# Reworking a minibinder against a Gracilibacillus competence protein

The target was a competence protein from Gracilibacillus, possibly one domain of it. The binder was a 94-residue helical minibinder. Structures and binding outcomes alike were computed here, and none of them was measured.

Target: MYRITKKTLAITPYYDLHFQSKVVETEKEVLSTDAPLQIIQENCLHYGASYEGRKQSVRHHLPFFQKTPIPIHPAHNIYCFPTKSPRSYDCYWLFYAHIYKINAGDYDSSVIHFTNGLQLILAESFHSLQNQYDRTSICKVVFQSLE
Starting binder: SRSVAERLGEDELADIAARVADAELGVPAERKDPDRVRRFFREEFPDVLDEVVRRVREADDEPDGGLSWEVVRELIPAIGAALREARDRGIDLQ

Predicted complex (target, then binder):
């Protein structure tokens, strides 16, 4: 099972017979036999509460009922958001602290610019991803105040 | 004439195939030609396309309206095999 740390930038689906995720870190990529949502769920448990419990906690404080941002480890500033429905075959999980900016790309796509200079191109609109980024910033403010 | 579900199934298959080619064959996903992929599966692997269309029809009854990870994972072996055959025959899908 992949362990989410401060080095984790993105968890991306990987369409292979053995590996189901490619995790982008600051210095390397890691292949995992677990699907992206499975990685999120296990790491939620590892850091002290289930994925469903964290999702409910965010929805208790904030009206983010779809594509809900997840505070994985607030004490270590680890917050992430899904790019679309978490059940979708092409859902990515992006880590808020590592995103420098989001730009619109070609054909209703987006370019994610990470603080380490890496880029990720997604077939999701700029407005959708910017909204998710902004929602996660609000989630971080709320959950920092609860620590 | 082709139904909406058949067109959507071809589109989904083209997207999934590009992603499988990236992961399994190292073919960059950004170098897509979805028309070539649709034609290849329509002409050479209609059984794979028919299964994708069937799954799209089943998903159309769902609130999310899209294919789940579980469904796509079941399709990967057949799609991967078709892509390897295209490569071995020198068929350009990009």
């Amino acid at each position: 099972m992949y362990r989410i740390t401060k080095k984790t930038l993105a968890i991306t689906p990987y369409y292979d017979l053995h590996f189901q995720s490619k995790v982008v870190e600051t210095e390397k990529e890691v292949l995992s036999t677990d699907a992206p949502l499975q990685i999120i769920q296990e790491n939620c448990l590892h850091y002290g509460a289930s994925y469903e419990g964290r999702k409910q906690s965010v929805r208790h404080h904030l009206p983010f009922f779809q594509k809900t941002p997840i505070p994985i480890h607030p004490a270590h500033n680890i917050y992430c958001f899904p790019t679309k429905s978490p059940r979708s075959y092409d859902c990515y999980w992006l880590f808020y602290a590592h995103i420098y900016k989001i730009n619109a790309g070609d054909y209703d796509s987006s370019v994610i610019h990470f603080t380490n200079g890496l880029q990720l191109i997604l077939a999701e609109s700029f407005h959708s991803l910017q909204n998710q980024y902004d929602r996660t910033s609000i989630c971080k403010v709320v959950f920092q105040s609860l620590e | 004439s082709r139904s909406v579900a058949e067109r959507l199934g071809e589109d989904e298959l083209a997207d999934i195939a590009a992603r499988v080619a990236d992961a399994e064959l190292g073919v960059p996903a950004e170098r897509k030609d979805p028309d070539r992929v649709r034609r290849f599966f329509r002409e050479e692997f209609p059984d794979v396309l028919d299964e994708v269309v069937r799954r799209v029809r089943e998903a159309d009854d769902e609130p999310d309206g899209g294919l789940s990870w579980e469904v796509v994972r079941e399709l990967i072996p057949a799609i991967g095999a078709a892509l390897r055959e295209a490569r071995d025959r020198g068929i350009d899908l990009q």

The target site combined strand residues P13 and Q20 with loop residues Y14, Y15, D16, L17, A35, K84, R87, S88, Y89, D90 and Y92. It was rich in tyrosine, with acidic spots at D16 and D90.

In the starting model, the binder met this site with helix 1 (E12, D15, I16, R19, A23, E24), a loop residue (L67) and helix 4 (W69, V72, R73, I76, P77). W69 was the broadest contact: it packed on the target's Y15, Q20, A35 and Y89, hydrogen-bonded Q20, and paired backbone to backbone with R87. This starting design was the first reference. Each step carried two mutations, so their effects could not be separated within a step.

## 1. R19→A and E24→T

Both residues sat on helix 1. R19 packed on and hydrogen-bonded the target's Y15 and formed a salt bridge with D90. E24 hydrogen-bonded the backbone of L17, but its negative charge lay close to that of D16.

With both mutations in place, the binder was predicted to bind the target far more loosely, and the starting design stayed the reference. The model gave no placement reliable enough to read new contacts from. Alanine can supply neither the charge nor the side-chain hydrogen bond of arginine, which may have contributed.

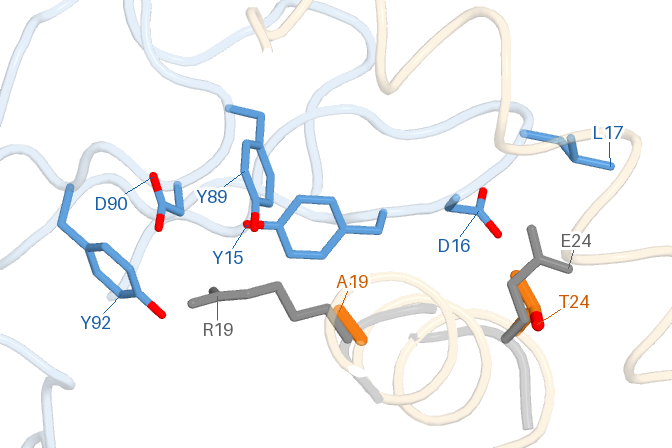
Close-up of R19→A and E24→T, with the old side chains in gray, the new ones in orange and target residues Y15, D16, L17, Y89, D90 and Y92 in blue. Dashes in these pictures mark polar contacts in a single prediction; some don't hold up in repeat predictions, and the text doesn't count them.

## 2. D15→Q and L67→Q

D15, on helix 1, hydrogen-bonded the target's Y89 while sitting near the like charge of D90. L67, in the loop before helix 4, packed on Y89 and shared a backbone-to-backbone hydrogen bond with it.

By the computed ranking, the pair appeared to compromise binding severely, and the reference did not change. No dependable pose emerged, so the fate of these contacts is unknown. One plausible factor is that polar glutamine suits the face of a tyrosine ring less well than leucine does.

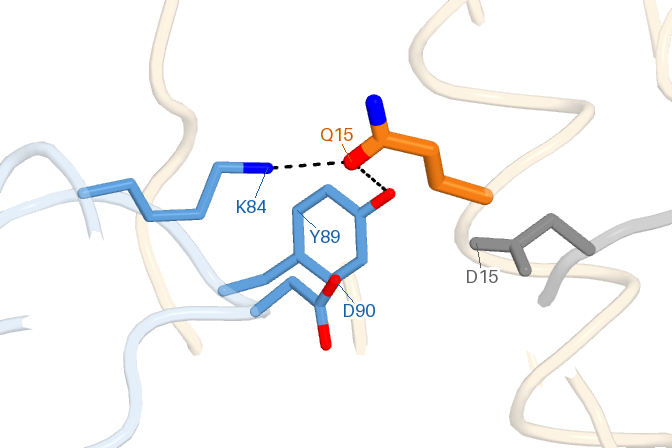
Close-up of D15→Q beside target residues K84, Y89 and D90.

## 3. E24→W and R73→N

E24 again offered its hydrogen bond to the backbone of L17, with D16 close by. R73, on helix 4, packed on the target's Q20.

The two mutations were predicted to compromise affinity for the target by a wide margin. The starting design remained the reference. The variant's position on the target was too uncertain to interpret. Asparagine is shorter than arginine and may have covered Q20 less well.

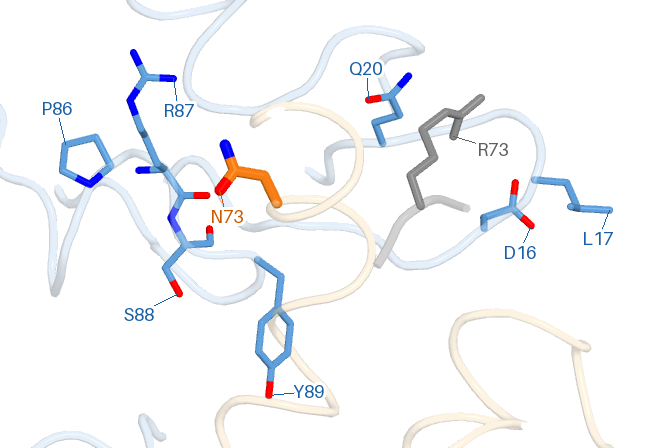
Close-up of R73→N, with the variant laid onto the earlier design's pose, near target residues D16, L17, Q20, P86, R87, S88 and Y89.

## 4. V20→K and A23→L

V20, on helix 1, only grazed the target's Y15. A23, one turn further along, packed on Y14 and Y15, and its backbone hydrogen-bonded Y14.

This variant was predicted to lose a great deal of affinity, so the reference stood. The model could not place it convincingly. Leucine is much larger than alanine, and the added bulk may have been hard to fit against the two tyrosines.

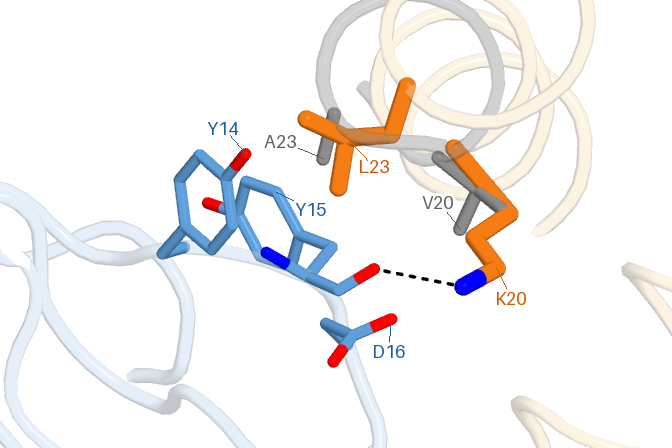
Close-up of V20→K and A23→L beside target residues Y14, Y15 and D16.

## 5. D15→L and E24→K

D15 was the helix 1 partner of Y89, and E24 the neighbor of D16 and L17. One mutation removed a negative charge, and the other reversed one.

Scored the double variant; predicted verdict: detrimental, though short of the steepest losses. The reference was unchanged. This time the contacts could be read. L15 packed on Y89 and D90, and K24 formed a salt bridge with D16. E12 also packed on Y89, I16 on Y15 and R19 on Y92. Against that, R19 lost its hydrogen bond to Y15, L67 its backbone bond to Y89, and W69 its packing on A35. Leucine's side chain cannot hydrogen-bond, so the gain in packing at position 15 probably came at a polar cost.

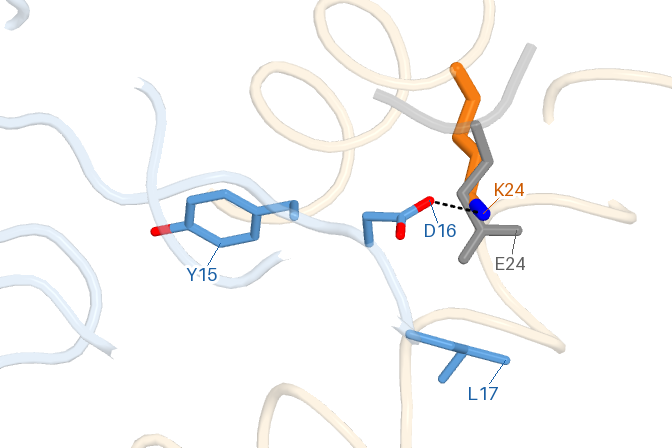
Close-up of E24→K beside target residues Y15, D16 and L17.

## 6. R19→P and W69→F

R19 held Y15 and D90 from helix 1. W69, on helix 4, made the broad contact described at the outset, including the hydrogen bond to Q20.

Once both mutations were in, the binder was predicted to bind the target much more loosely, and the starting design was kept. No trustworthy interface was produced. Phenylalanine is smaller than tryptophan and cannot make a side-chain hydrogen bond, so it could not have replaced the one to Q20.

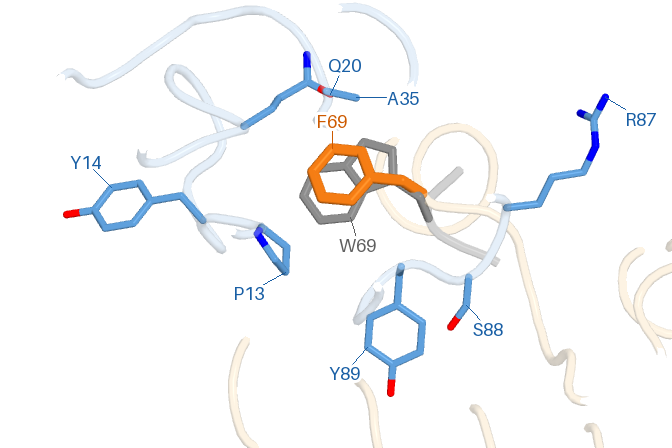
Close-up of W69→F beside target residues P13, Y14, Q20, A35, R87, S88 and Y89.

## 7. L67→F and P77→S

L67 packed on Y89 from its loop, alongside the backbone pairing. P77, on helix 4, packed on the target's L17.

In the computed comparison, these mutations appeared to compromise binding heavily. The reference carried over as it was. With the pose unresolved, neither new side chain could be assigned a contact. Serine is small and polar, and likely offered L17 less nonpolar surface than proline.

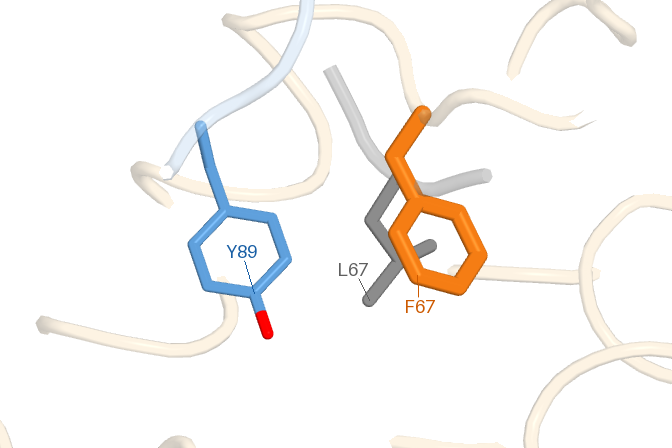
Close-up of L67→F, with the variant laid onto the earlier design's pose, beside target residue Y89.

## 8. V20→M and A23→L

Position 20 lay at the margin of Y15. A23 packed closely on Y14 and Y15 and used its backbone to hydrogen-bond Y14.

The pair was predicted to compromise affinity for the target, by a clear but not extreme amount, and the reference held. M20 still only skimmed Y15. L23 packed on both tyrosines, but the backbone bond to Y14 was gone. E12 lost its hydrogen bond to Y89 and R19 its bond to Y15, while E24 no longer sat near D16. Elsewhere, D64 gained a hydrogen bond and packing with S85. The extra bulk at position 23 may have shifted the helix.

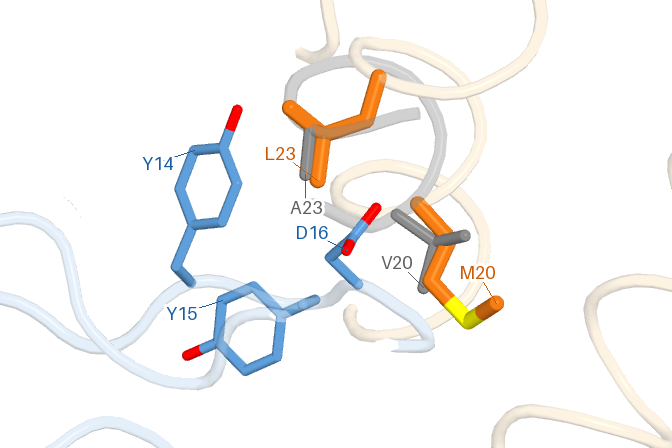
Close-up of V20→M and A23→L beside target residues Y14, Y15 and D16.

## 9. R19→Y and R73→Q

Both arginines touched the target: R19 at Y15 and D90 from helix 1, R73 at Q20 from helix 4.

The variant was predicted to lose affinity on a large scale, leaving the starting design as the reference. Its docking was too uncertain to describe. Tyrosine carries no positive charge, so it could not have kept the salt bridge with D90.

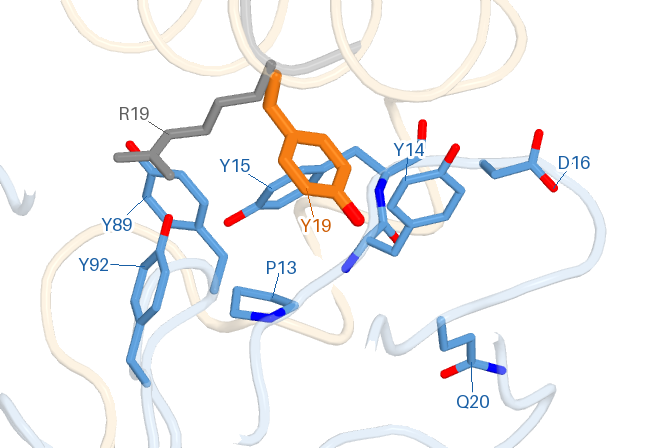
Close-up of R19→Y, with the variant laid onto the earlier design's pose, near target residues P13, Y14, Y15, D16, Q20, Y89 and Y92.

## 10. I76→M and P77→E

These neighbors sat on helix 4. I76 packed on Y15 and L17, and P77 packed on L17.

Scored the variant; predicted verdict: detrimental, by a plain margin. The reference was retained. M76 packed on Y15, D16 and L17, and R73 gained a hydrogen bond to the backbone of D16. E77, however, made only slight contact with L17, and A23 lost its backbone bond to Y14. A charged glutamate is a poor match for a leucine, which may explain part of the loss.

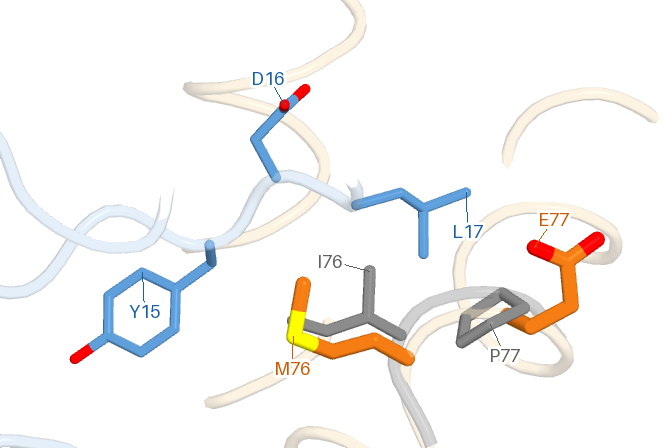
Close-up of I76→M and P77→E beside target residues Y15, D16 and L17.

## 11. E12→S and R31→E

E12, near the start of the helix 1 contact, hydrogen-bonded the target's Y89. R31, in a loop, had no steady contact with the target.

With these mutations in place, the binder was predicted to bind the target more tightly, by a plain margin. The double mutant became the new reference, carrying S12 and E31 forward. Neither new residue made a steady contact, and a hydrogen bond had been given up, so the contacts do not explain the gain.

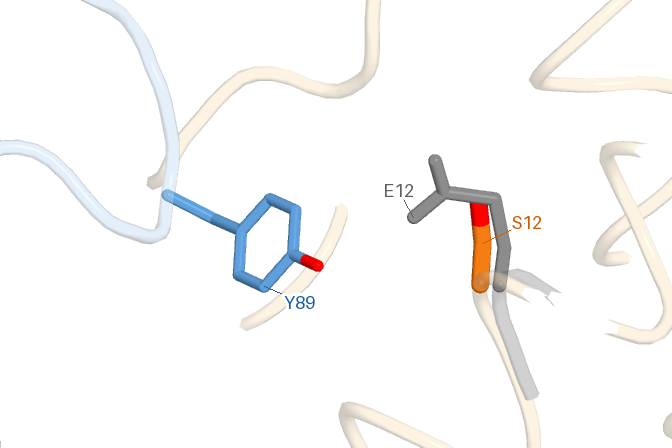
Close-up of E12→S beside target residue Y89.

## 12. V20→M and L67→Y

On the new reference, V20 still brushed Y15, and L67 still packed on Y89 and paired with its backbone.

As computed, the two mutations appeared to compromise binding strongly, so the S12/E31 design stayed the reference. The model offered no reliable pose. Tyrosine is bulkier than leucine and may not have fitted the same space against Y89.

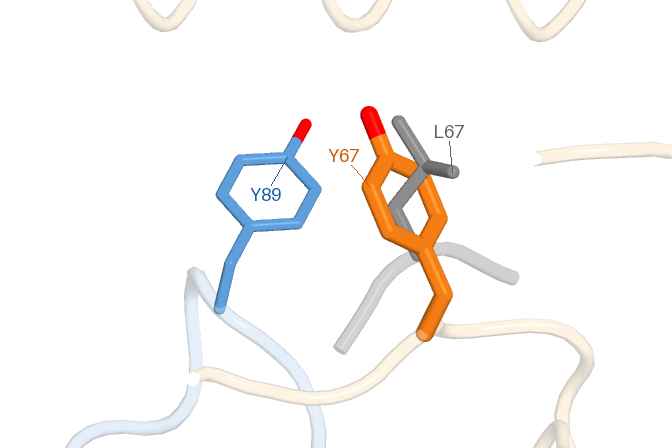
Close-up of L67→Y beside target residue Y89.

## 13. R19→T and L67→Y

In this reference, R19 packed on and hydrogen-bonded Y15, but its salt bridge with D90 was absent. L67 kept both of its contacts with Y89.

Affinity for the target was predicted to be badly compromised by this pair, and the reference was not replaced. Again, the complex could not be placed with any assurance. Threonine is far shorter than arginine and probably could not cover Y15 in the same way.

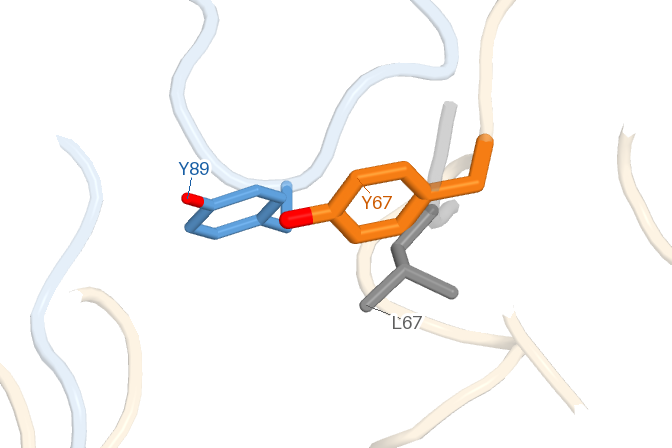
Close-up of L67→Y, with the variant laid onto the earlier design's pose, beside target residue Y89.

## 14. E24→K and S68→N

In the reference, E24 was near D16 with like charge and no compensating hydrogen bond. S68, in the loop beside L67, lightly touched R87 and Y89.

The variant was predicted to lose much of its affinity, and the S12/E31 design remained the reference. Yet K24 formed a salt bridge with D16, and N68 touched the same two residues as lightly as serine had. The contacts give no reason for so large a drop.

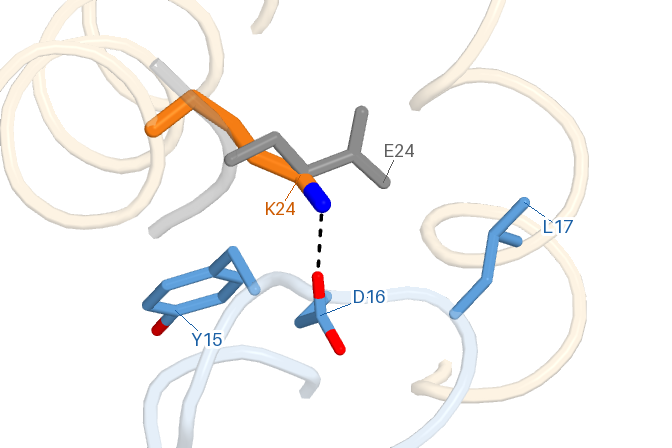
Close-up of E24→K beside target residues Y15, D16 and L17.

## 15. R19→K and V72→I

R19 packed on and hydrogen-bonded Y15. V72, on helix 4, packed on Y89. Both replacements were conservative: one kept the positive charge, and the other added a little nonpolar bulk.

Scored the pair; predicted verdict: strongly detrimental. The reference stayed put. No pose was firm enough to show what changed. Lysine keeps the charge but can form fewer hydrogen bonds than arginine, which may matter at this position.

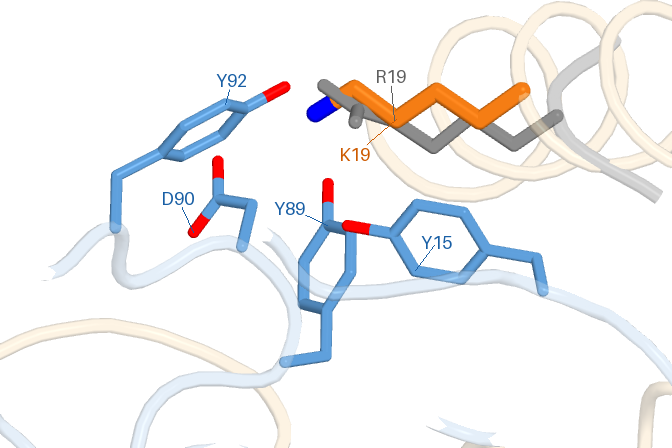
Close-up of R19→K beside target residues Y15, Y89, D90 and Y92.

## 16. E24→Q and G66→Q

E24 still placed its negative charge near that of D16. G66, in the loop before helix 4, had no steady contact with the target.

Once both glutamines were present, the binder was predicted to bind the target far more tightly, and this variant became the reference. Q24 hydrogen-bonded the backbone of Y15 and packed on D16. Q66 lightly touched K84, S88, Y89 and D90. L67 lost its packing on Y89, and I76 its packing on L17. Removing the like charge beside D16 while keeping a polar side chain may have helped, though the share due to Q66 is unknown.

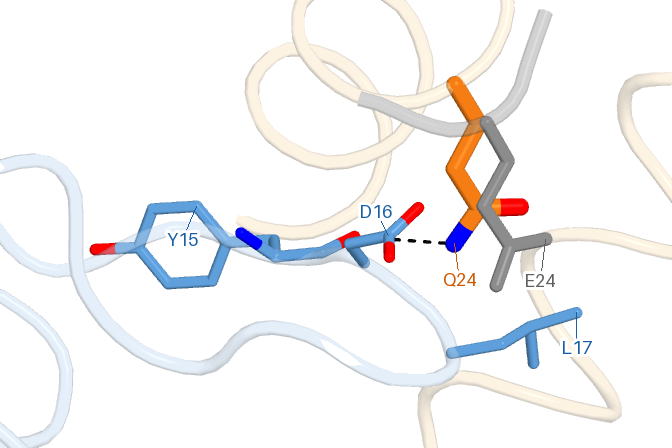
Close-up of E24→Q beside target residues Y15, D16 and L17.

## The best design and what the target wants

The last reference was the best design overall, predicted to bind far more tightly than the start. It carried E12→S, E24→Q, R31→E and G66→Q.

Final binder: SRSVAERLGEDSLADIAARVADAQLGVPAEEKDPDRVRRFFREEFPDVLDEVVRRVREADDEPDGQLSWEVVRELIPAIGAALREARDRGIDLQ

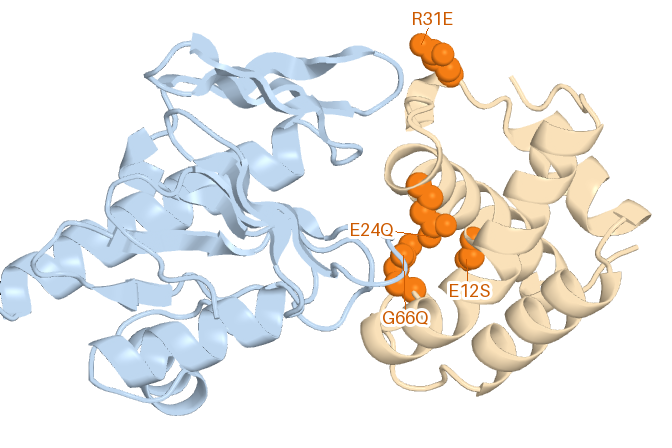
The whole final complex, with the target in pale blue, the binder in pale orange and the side chains that differ from the start as orange spheres.

The predictions favored a binder that covers the target's tyrosines with helices 1 and 4. In the final model, W69 was the widest anchor, reaching P13, Y15, Q20, A35 and Y89. A large aromatic side chain that can also hydrogen-bond suited that position, although its one replacement, phenylalanine, arrived together with a proline in helix 1, where proline is disruptive.

Position 19 favored arginine, which packed on Y15 and paired with D90 in the final model. Alanine, proline, tyrosine, threonine and even lysine all fared much worse, each alongside another mutation. Position 67 favored leucine over glutamine, phenylalanine and tyrosine, with the same caveat. A23 was best left small, since leucine lost ground twice, both times with a change at V20.

At position 24, near D16, a neutral polar glutamine was favored. Tryptophan and threonine fell far behind in their pairs, and lysine failed twice despite its salt bridge, so relieving the charge clash was not enough by itself.

On helix 4, the predictions favored keeping V72, R73, I76 and P77; near L17, polar or charged replacements for P77 are best avoided. D15 was also worth keeping, despite its closeness to D90. The gain that came with S12 and E31 is a reminder that losing a visible contact need not weaken predicted binding. Because every step paired two mutations, testing them singly would be the natural way to firm up these lessons.